User: The target is bacterial thioredoxin: MAIEVTNDSFQETLGANDLVLVDFWAPWCGPCKAMLPRLEELSTKVEGKAVVAKCNVDESPAPAQQYGVRSIPTLILFKKGQAVEQWVGVQEVATLEEKILSHSA
The starting antibody Fv is: VH: EVQLQESGPSLVKPSQTLSLTCSVTGDSFKRVFWNWIRKFPGNKLEYMGYIYRKDDTYYNPSLESRISITRDTSKNQYYLQLNSVTTEDTATYFCARESFEDGMDYWGQGTTLTVSS VL: QAVVTQESALTTSPGETVTLTCRSSTGAVKTLHIANWVQEKPDHLFTGLIGGTSIRIPGVPARFSGSLIGDKAALTITGAQTEDEAIYFCALQYLFNYVFGGGTKLTVL

Co-folded model of the target and the binder:
Amino acid sequence: MAIEVTNDSFQETLGANDLVLVDFWAPWCGPCKAMLPRLEELSTKVEGKAVVAKCNVDESPAPAQQYGVRSIPTLILFKKGQAVEQWVGVQEVATLEEKILSHSA
Amino acid sequence: EVQLQESGPSLVKPSQTLSLTCSVTGDSFKRVFWNWIRKFPGNKLEYMGYIYRKDDTYYNPSLESRISITRDTSKNQYYLQLNSVTTEDTATYFCARESFEDGMDYWGQGTTLTVSS
Amino acid sequence: QAVVTQESALTTSPGETVTLTCRSSTGAVKTLHIANWVQEKPDHLFTGLIGGTSIRIPGVPARFSGSLIGDKAALTITGAQTEDEAIYFCALQYLFNYVFGGGTKLTVL
């Protein structure tokens, strides 16, 4: 299950997990809604290897501001707290899974 | 339809402060980055910075502390101030809207500024 | 400071497919940067084409597409038209900043 990260929990989540995929989204963003069920599917497929998270840019703007997010949906893969991959727009689960697995070594 | 229009002086002397206005019609200032970009002679573009909601701003480090971007939401305007100009600041100045969904989709027509003694 | 490099000029013909590229001095575009493409026509008429590396801005003709090719961002015009003669700039996002390339003058003969 994809977890919600906020202004307060974002850095803690990155520090506690080797791989974190964060989806930056908002409720008014139509394409962002298409990603949400895909994040749940992905979360199941990568359980034990990566944390799948979502961050609402309206309610918790600080992480998006910190990482220069200016388009949504934007997905950023963090490895040991550092951004290593980034995607803009709706993404296929297989694409994200392949990249997560490639970084899990 | 979203429209942006730059206005301000066309000639400024060295060491003076440049002040430009971008007037926006057909949009609100929510969920939008309001950018300033300039084009030098010779087709070189430079990103100058943005203003975002709650007056969150970013300035290109190349402009250091000379730049200020502000807004007045009641007038649907945002502003560029560039202090201590030199002839190297001679350029055409553009304002541009940037949305989370669509990138820098709407640009103004630009206003040309010459810095000359 | 990062340098963004584009072809200075390209020539194509109506109906041909042409690809413009955008390279970063700091590394592969795919890993850390998001590309934007804008078109400039005479009298400083700038129009956004592509945001988010591959997202066509609404109203932009379908013949324009953005992608990554190798280490570079790319703008492809599939079936170029005479009205596509213009200067095309890419901008690569570096955290809060954009760095523009020098622009590619596309001639359609």

Model: All structures and outcomes here are computed rather than measured, with each mutation's effect inferred from how its modelled interface is rated.

User: Numbering each chain sequentially, would light-chain p.Ile34Tyr strengthen the binder's grip?

Model: Yes, predicted binding strengthens, and this becomes the incumbent. In CDR-L1, isoleucine rests against target Gln86 and Val88. Tyrosine keeps Val88, reaches Val69, Arg70 and Ser71, and hydrogen-bonds to Thr74 and the Arg70 backbone. A longer side chain with a polar tip probably suits this partly polar surface.

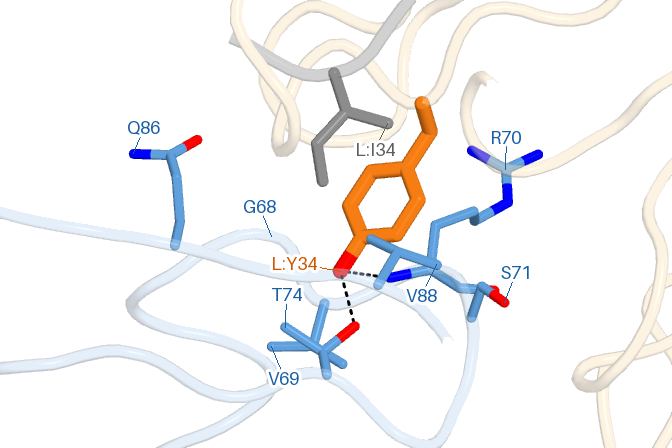
Light-chain p.Ile34Tyr near target Arg70, Thr74 and Val88, with the old side chain gray, the new orange and the target blue. In every panel, a dashed line is a polar contact in that particular model; the description keeps to bonds found in a majority of the models.

User: Would heavy-chain p.Asp56Tyr outcompete the incumbent?

Model: No, it is predicted to lose. The CDR-H2 aspartate only grazes target Gln65, while tyrosine lies against Pro61, Ala62 and Gln65 and hydrogen-bonds to Asn7. However, light-chain Thr31 loses its hold on target Gln86, which may outweigh those gains.

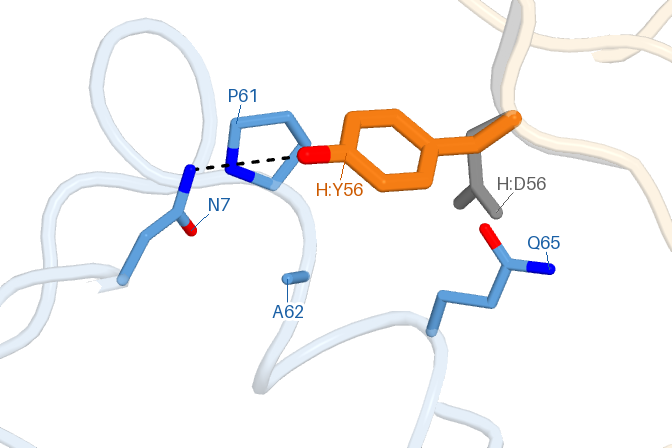
Heavy-chain p.Asp56Tyr near target Asn7, Pro61, Ala62 and Gln65, with the old binder overlaid on the new pose.

User: How does heavy-chain p.Asp56Tyr + light-chain p.Phe96Lys look for binding?

Model: Promising: predicted binding improves, and both mutations join the incumbent. Heavy-chain Tyr56 makes the same contacts as before. In CDR-L3, lysine trades phenylalanine's packing on target Gln65, Gly68, Val69 and Arg70 for Gln66, keeping the backbone hydrogen bond to Arg70. Heavy-chain Tyr50 gains a hydrogen bond to target Gln65. Lysine rescues the tyrosine variant, perhaps by freeing room around that glutamine, though its effect alone is unknown.

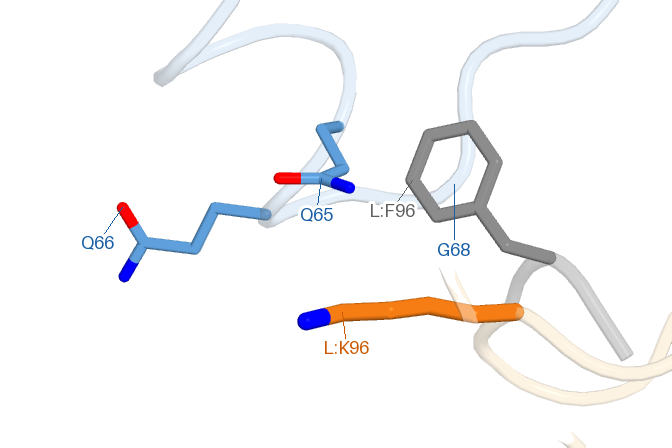
Light-chain p.Phe96Lys near target Gln65, Gln66 and Gly68, with the old binder overlaid on the new pose.

User: If the binder carried heavy-chain p.Phe33Pro + light-chain p.Tyr34His, would binding get stronger?

Model: No, it is expected to weaken sharply. Both original rings touch target Arg70, and the variant cannot be placed reliably, so its contacts are unknown. Proline might distort CDR-H1, but either mutation could be responsible.

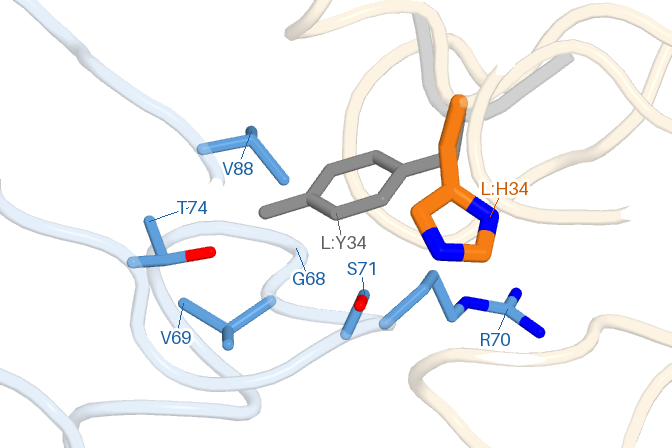
Light-chain p.Tyr34His near target Arg70, Ser71 and Thr74, with the variant overlaid on the earlier pose.

User: Would heavy-chain p.Arg31Asp + p.Phe33Asp tighten the grip?

Model: No, the modelled grip weakens. Heavy-chain Asp33 replaces ring packing on target Arg70 with a salt bridge. Heavy-chain Asp31 still touches target Trp28 but brings negative charge near Asp58. Repulsion or the missing ring could outweigh the new bridge.

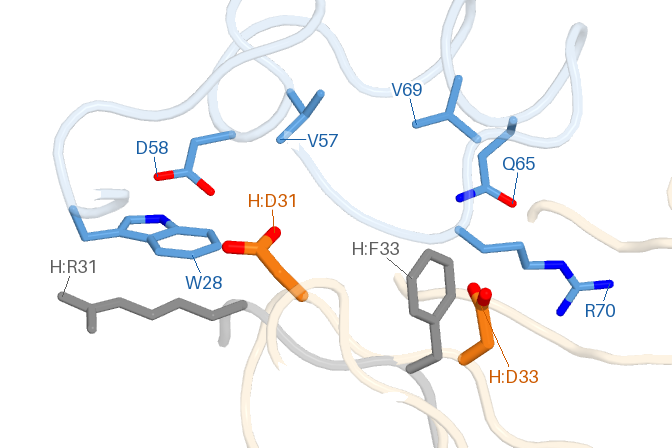
Heavy-chain p.Arg31Asp + p.Phe33Asp near target Trp28, Asp58 and Arg70.

User: Would light-chain p.Leu95Ile + p.Lys96Thr beat the incumbent?

Model: No, it would plausibly lose, going by the prediction. Light-chain residue 95 only skims the target either way. Threonine keeps the backbone bond to target Arg70 and adds one to the Gln65 backbone, but drops lysine's packing on Gln66. Heavy-chain Tyr56 also loses target Gln65, so looser packing on this helix may be the cost.

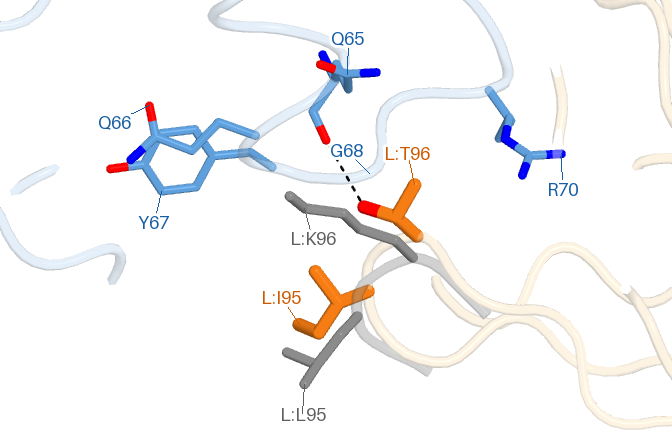
Light-chain p.Leu95Ile + p.Lys96Thr near target Gln65, Gln66 and Gly68.

User: How does heavy-chain p.Tyr50Lys + p.Tyr56Ser look?

Model: Very poor; predicted binding deteriorates greatly. The tyrosines cover target Pro61, Ala62, Gln65 and Arg70, and no dependable pose emerges for the variant. Serine offers little packing surface and lysine could repel Arg70, but their effects cannot be separated.

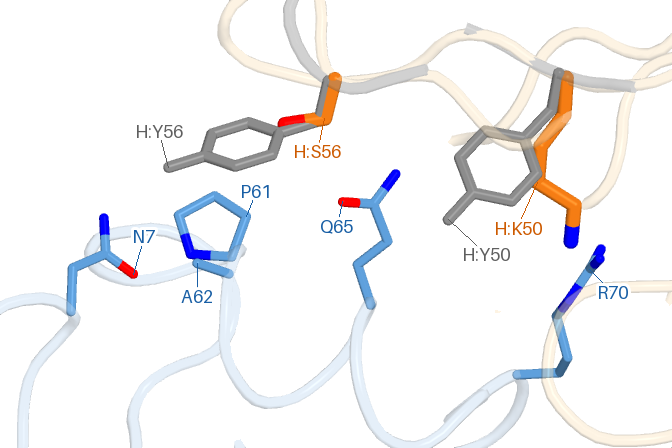
Heavy-chain p.Tyr50Lys + p.Tyr56Ser near target Pro61, Gln65 and Arg70, with the variant overlaid on the earlier pose.

User: With heavy-chain p.Asp55Glu + p.Phe100Tyr, would binding get stronger?

Model: Yes, it is predicted to, and both are carried forward. Heavy-chain residue 55 has no stable target contact before or after. In CDR-H3, tyrosine keeps phenylalanine's packing on target Trp28, Val57 and Val69 through Ile72, and adds a backbone-to-backbone hydrogen bond with Ile72. Heavy-chain Tyr50 and Tyr52 also settle against target Gln65. The tyrosine mutation seems the likelier contributor, though neither is isolated.

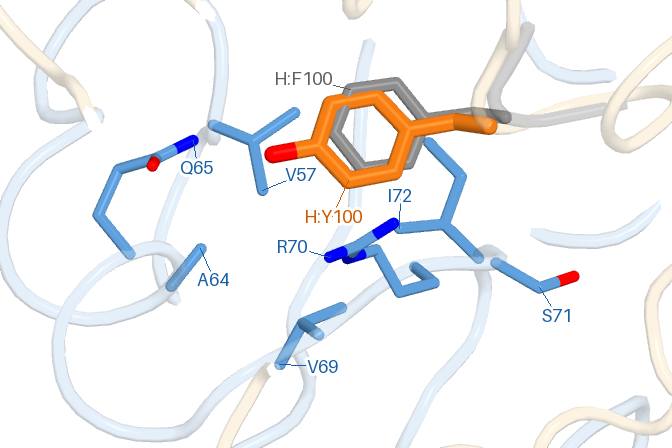
Heavy-chain p.Phe100Tyr near target Val57, Val69, Arg70 and Ile72.

User: Would heavy-chain p.Tyr50Leu + light-chain p.Tyr34Thr strengthen the grip?

Model: No, predicted binding stays roughly where it was, and the incumbent remains. Leucine loses target Gln65 and only brushes Arg70, while threonine gives up tyrosine's packing and its hydrogen bonds to Thr74 and Gln86. Heavy-chain Phe33 and Tyr100 pick up target Gln65, perhaps compensating, but the contacts do not fully explain this tolerance.

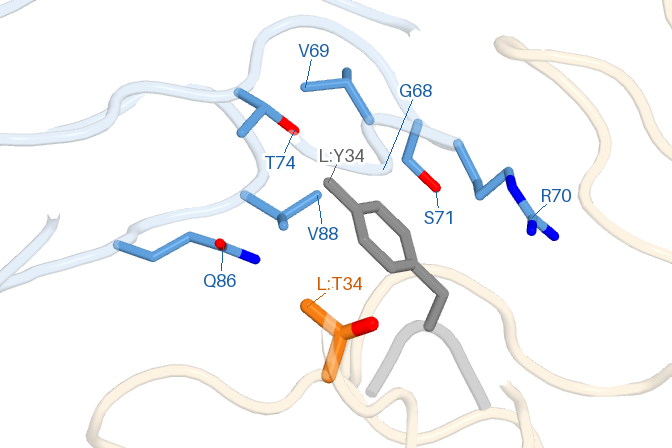
Light-chain p.Tyr34Thr near target Thr74, Gln86 and Val88.

User: Would heavy-chain p.Tyr100Asp + light-chain p.Leu32Phe outcompete the incumbent?

Model: No, it is predicted to lose badly. Light-chain residue 32 touches target Gln86 either way. Aspartate retains only target Ile72 from tyrosine's broad footprint. Putting a small, charged group in this largely nonpolar site is the probable cause.

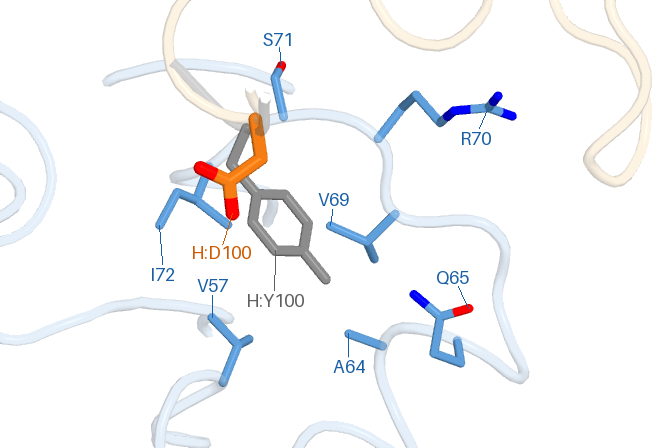
Heavy-chain p.Tyr100Asp near target Val57, Val69 and Ile72.

User: How does heavy-chain p.Tyr52Asn + p.Tyr100Trp look for binding?

Model: Very poor; modelled binding falls steeply. Asparagine scarcely reaches target Gln65, where tyrosine packs. Tryptophan touches the same residues as heavy-chain Tyr100 but loses the backbone bond with target Ile72. Its bulk may fit badly, although these modest contact changes do not explain so large a drop.

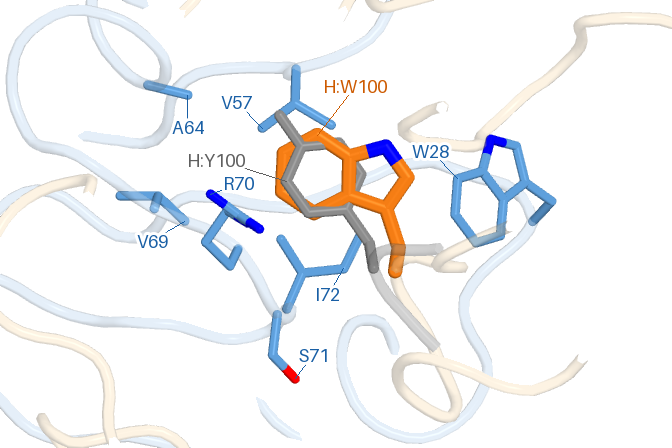
Heavy-chain p.Tyr100Trp near target Trp28, Val57 and Ile72.

User: If the binder carried heavy-chain p.Arg31Ile + light-chain p.Leu32Tyr, would it bind more strongly?

Model: No, predicted binding stays about the same. Isoleucine gives up arginine's packing on target Trp28 and its salt bridge with Asp58, while tyrosine touches Gln86 as leucine does. That bridge appears to contribute little.

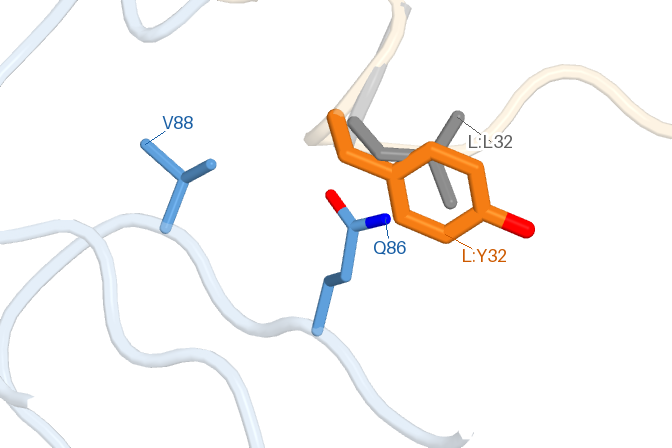
Light-chain p.Leu32Tyr near target Gln86 and Val88.

User: Would heavy-chain p.Tyr52His + light-chain p.Tyr98Gly improve the grip?

Model: No, the predicted grip weakens. Histidine shifts from target Gln65 to Pro61, and glycine removes a ring lying against Arg70. Heavy-chain Tyr100 also loses its backbone bond with target Ile72. Either mutation could be loosening the fit.

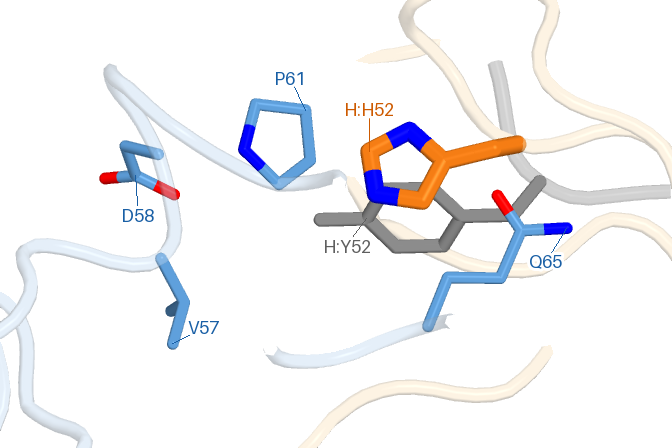
Heavy-chain p.Tyr52His near target Pro61 and Gln65.

User: Would heavy-chain p.Tyr56Phe outcompete the incumbent?

Model: Plausibly not; they are evenly matched in the prediction. Both rings cover target Pro61, Ala62 and Gln65. The incumbent already lacks the earlier bond to target Asn7, so the hydroxyl seems dispensable.

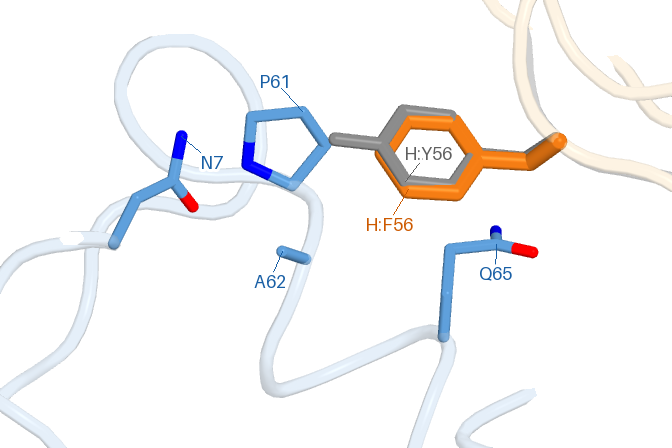
Heavy-chain p.Tyr56Phe near target Pro61, Ala62 and Gln65.

User: How does heavy-chain p.Glu101Gln + light-chain p.Tyr34Ser look?

Model: Unremarkable, with predicted binding essentially unchanged. Glutamine touches target Trp28 more lightly than glutamate. Serine replaces tyrosine's many contacts with a hydrogen bond to target Ser71, while heavy-chain Asn35 gains one to Arg70. Light-chain Tyr34 helps the starting design but again seems replaceable in this background.

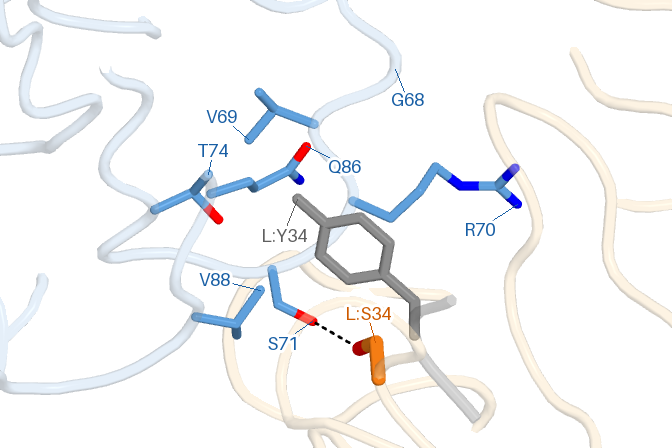
Light-chain p.Tyr34Ser near target Ser71, Thr74 and Val88.

User: With heavy-chain p.Arg31Phe, would binding get stronger?

Model: No, it is expected to stay about level. Phenylalanine leaves target Trp28 and rests against Asp58 without a salt bridge. This single mutation supports the inference that positive charge is optional here.

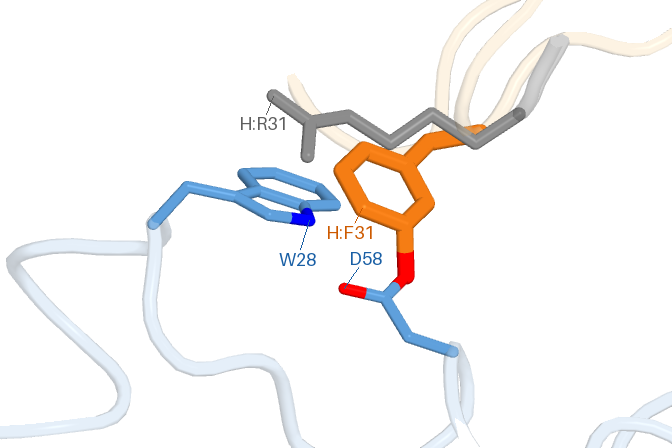
Heavy-chain p.Arg31Phe near target Trp28 and Asp58.

User: Would heavy-chain p.Tyr100Gly + light-chain p.Gln93Tyr strengthen the grip?

Model: No, the modelled grip weakens greatly. Glycine loses the ring's packing and both backbone bonds, barely reaching target Arg70 through Ile72. Light-chain Tyr93 keeps glutamine's bond to the target Gly68 backbone but loses the one to Arg70. The emptied CDR-H3 site probably dominates, though both mutations may contribute.

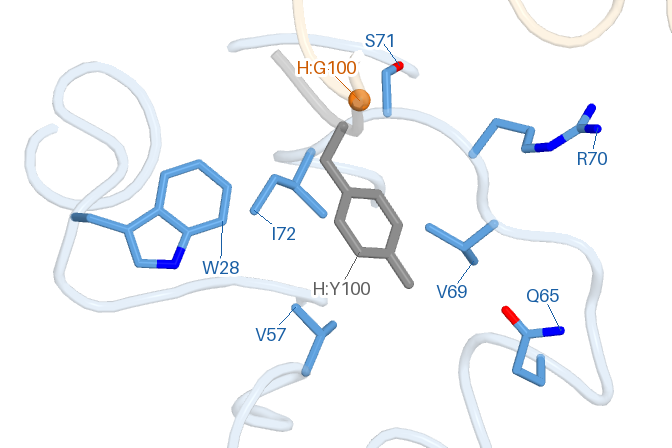
Heavy-chain p.Tyr100Gly near target Trp28, Val57, Arg70 and Ile72.

User: Would heavy-chain p.Glu101Gln + light-chain p.Leu32Gly beat the incumbent?

Model: Plausibly not; they are predicted to be evenly matched. Glutamine packs against target Trp28 as glutamate does, and glycine largely gives up leucine's contact with Gln86. Neither that charge nor that bulk appears necessary.

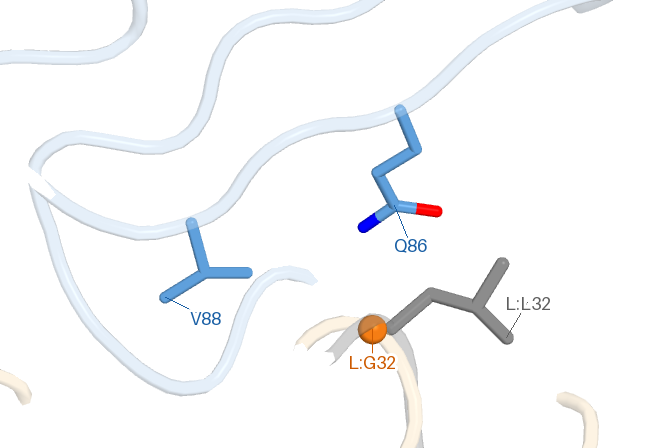
Light-chain p.Leu32Gly near target Gln86 and Val88.

User: Which design is best overall?

Model: The incumbent from trial 8, carrying heavy-chain p.Asp55Glu + p.Asp56Tyr + p.Phe100Tyr and light-chain p.Ile34Tyr + p.Phe96Lys. Its interface is confidently modelled, and its predicted binding is far better than the starting design's.

Its sequence is: VH: EVQLQESGPSLVKPSQTLSLTCSVTGDSFKRVFWNWIRKFPGNKLEYMGYIYRKEYTYYNPSLESRISITRDTSKNQYYLQLNSVTTEDTATYFCARESYEDGMDYWGQGTTLTVSS VL: QAVVTQESALTTSPGETVTLTCRSSTGAVKTLHYANWVQEKPDHLFTGLIGGTSIRIPGVPARFSGSLIGDKAALTITGAQTEDEAIYFCALQYLKNYVFGGGTKLTVL

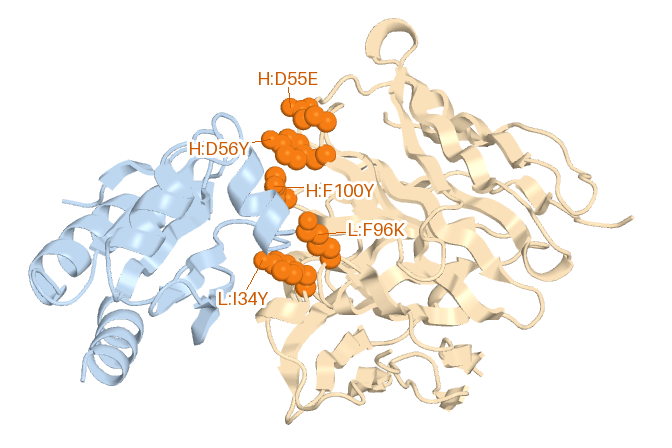
The final complex, with the target pale blue, the binder pale orange and side chains that differ from the start as orange spheres.

User: What does this target want from a binder?

Model: The predictions favor tyrosine at heavy-chain 100, covering target Trp28, Val57 and Val69 through Ile72 while bonding through its backbone. They favor surrounding target Arg70 with the rings of heavy-chain Phe33 and light-chain Tyr98, polar light-chain Gln93, and a salt bridge from heavy-chain Glu98, which is never varied. Along the target's Pro61 to Gln66 helix, they favor heavy-chain Tyr52 and a ring at heavy-chain 56, paired with light-chain Lys96.

Heavy-chain 31 and 101 and light-chain 32 are more permissive. Light-chain 34 benefits from tyrosine initially but later tolerates serine or threonine, and heavy-chain 50 tolerates leucine.

The predictions disfavor variants with aspartate, glycine or tryptophan at heavy-chain 100, proline or aspartate at heavy-chain 33, lysine at heavy-chain 50, or an acid facing target Asp58. Each of those comes paired with another mutation, so individual blame remains an inference.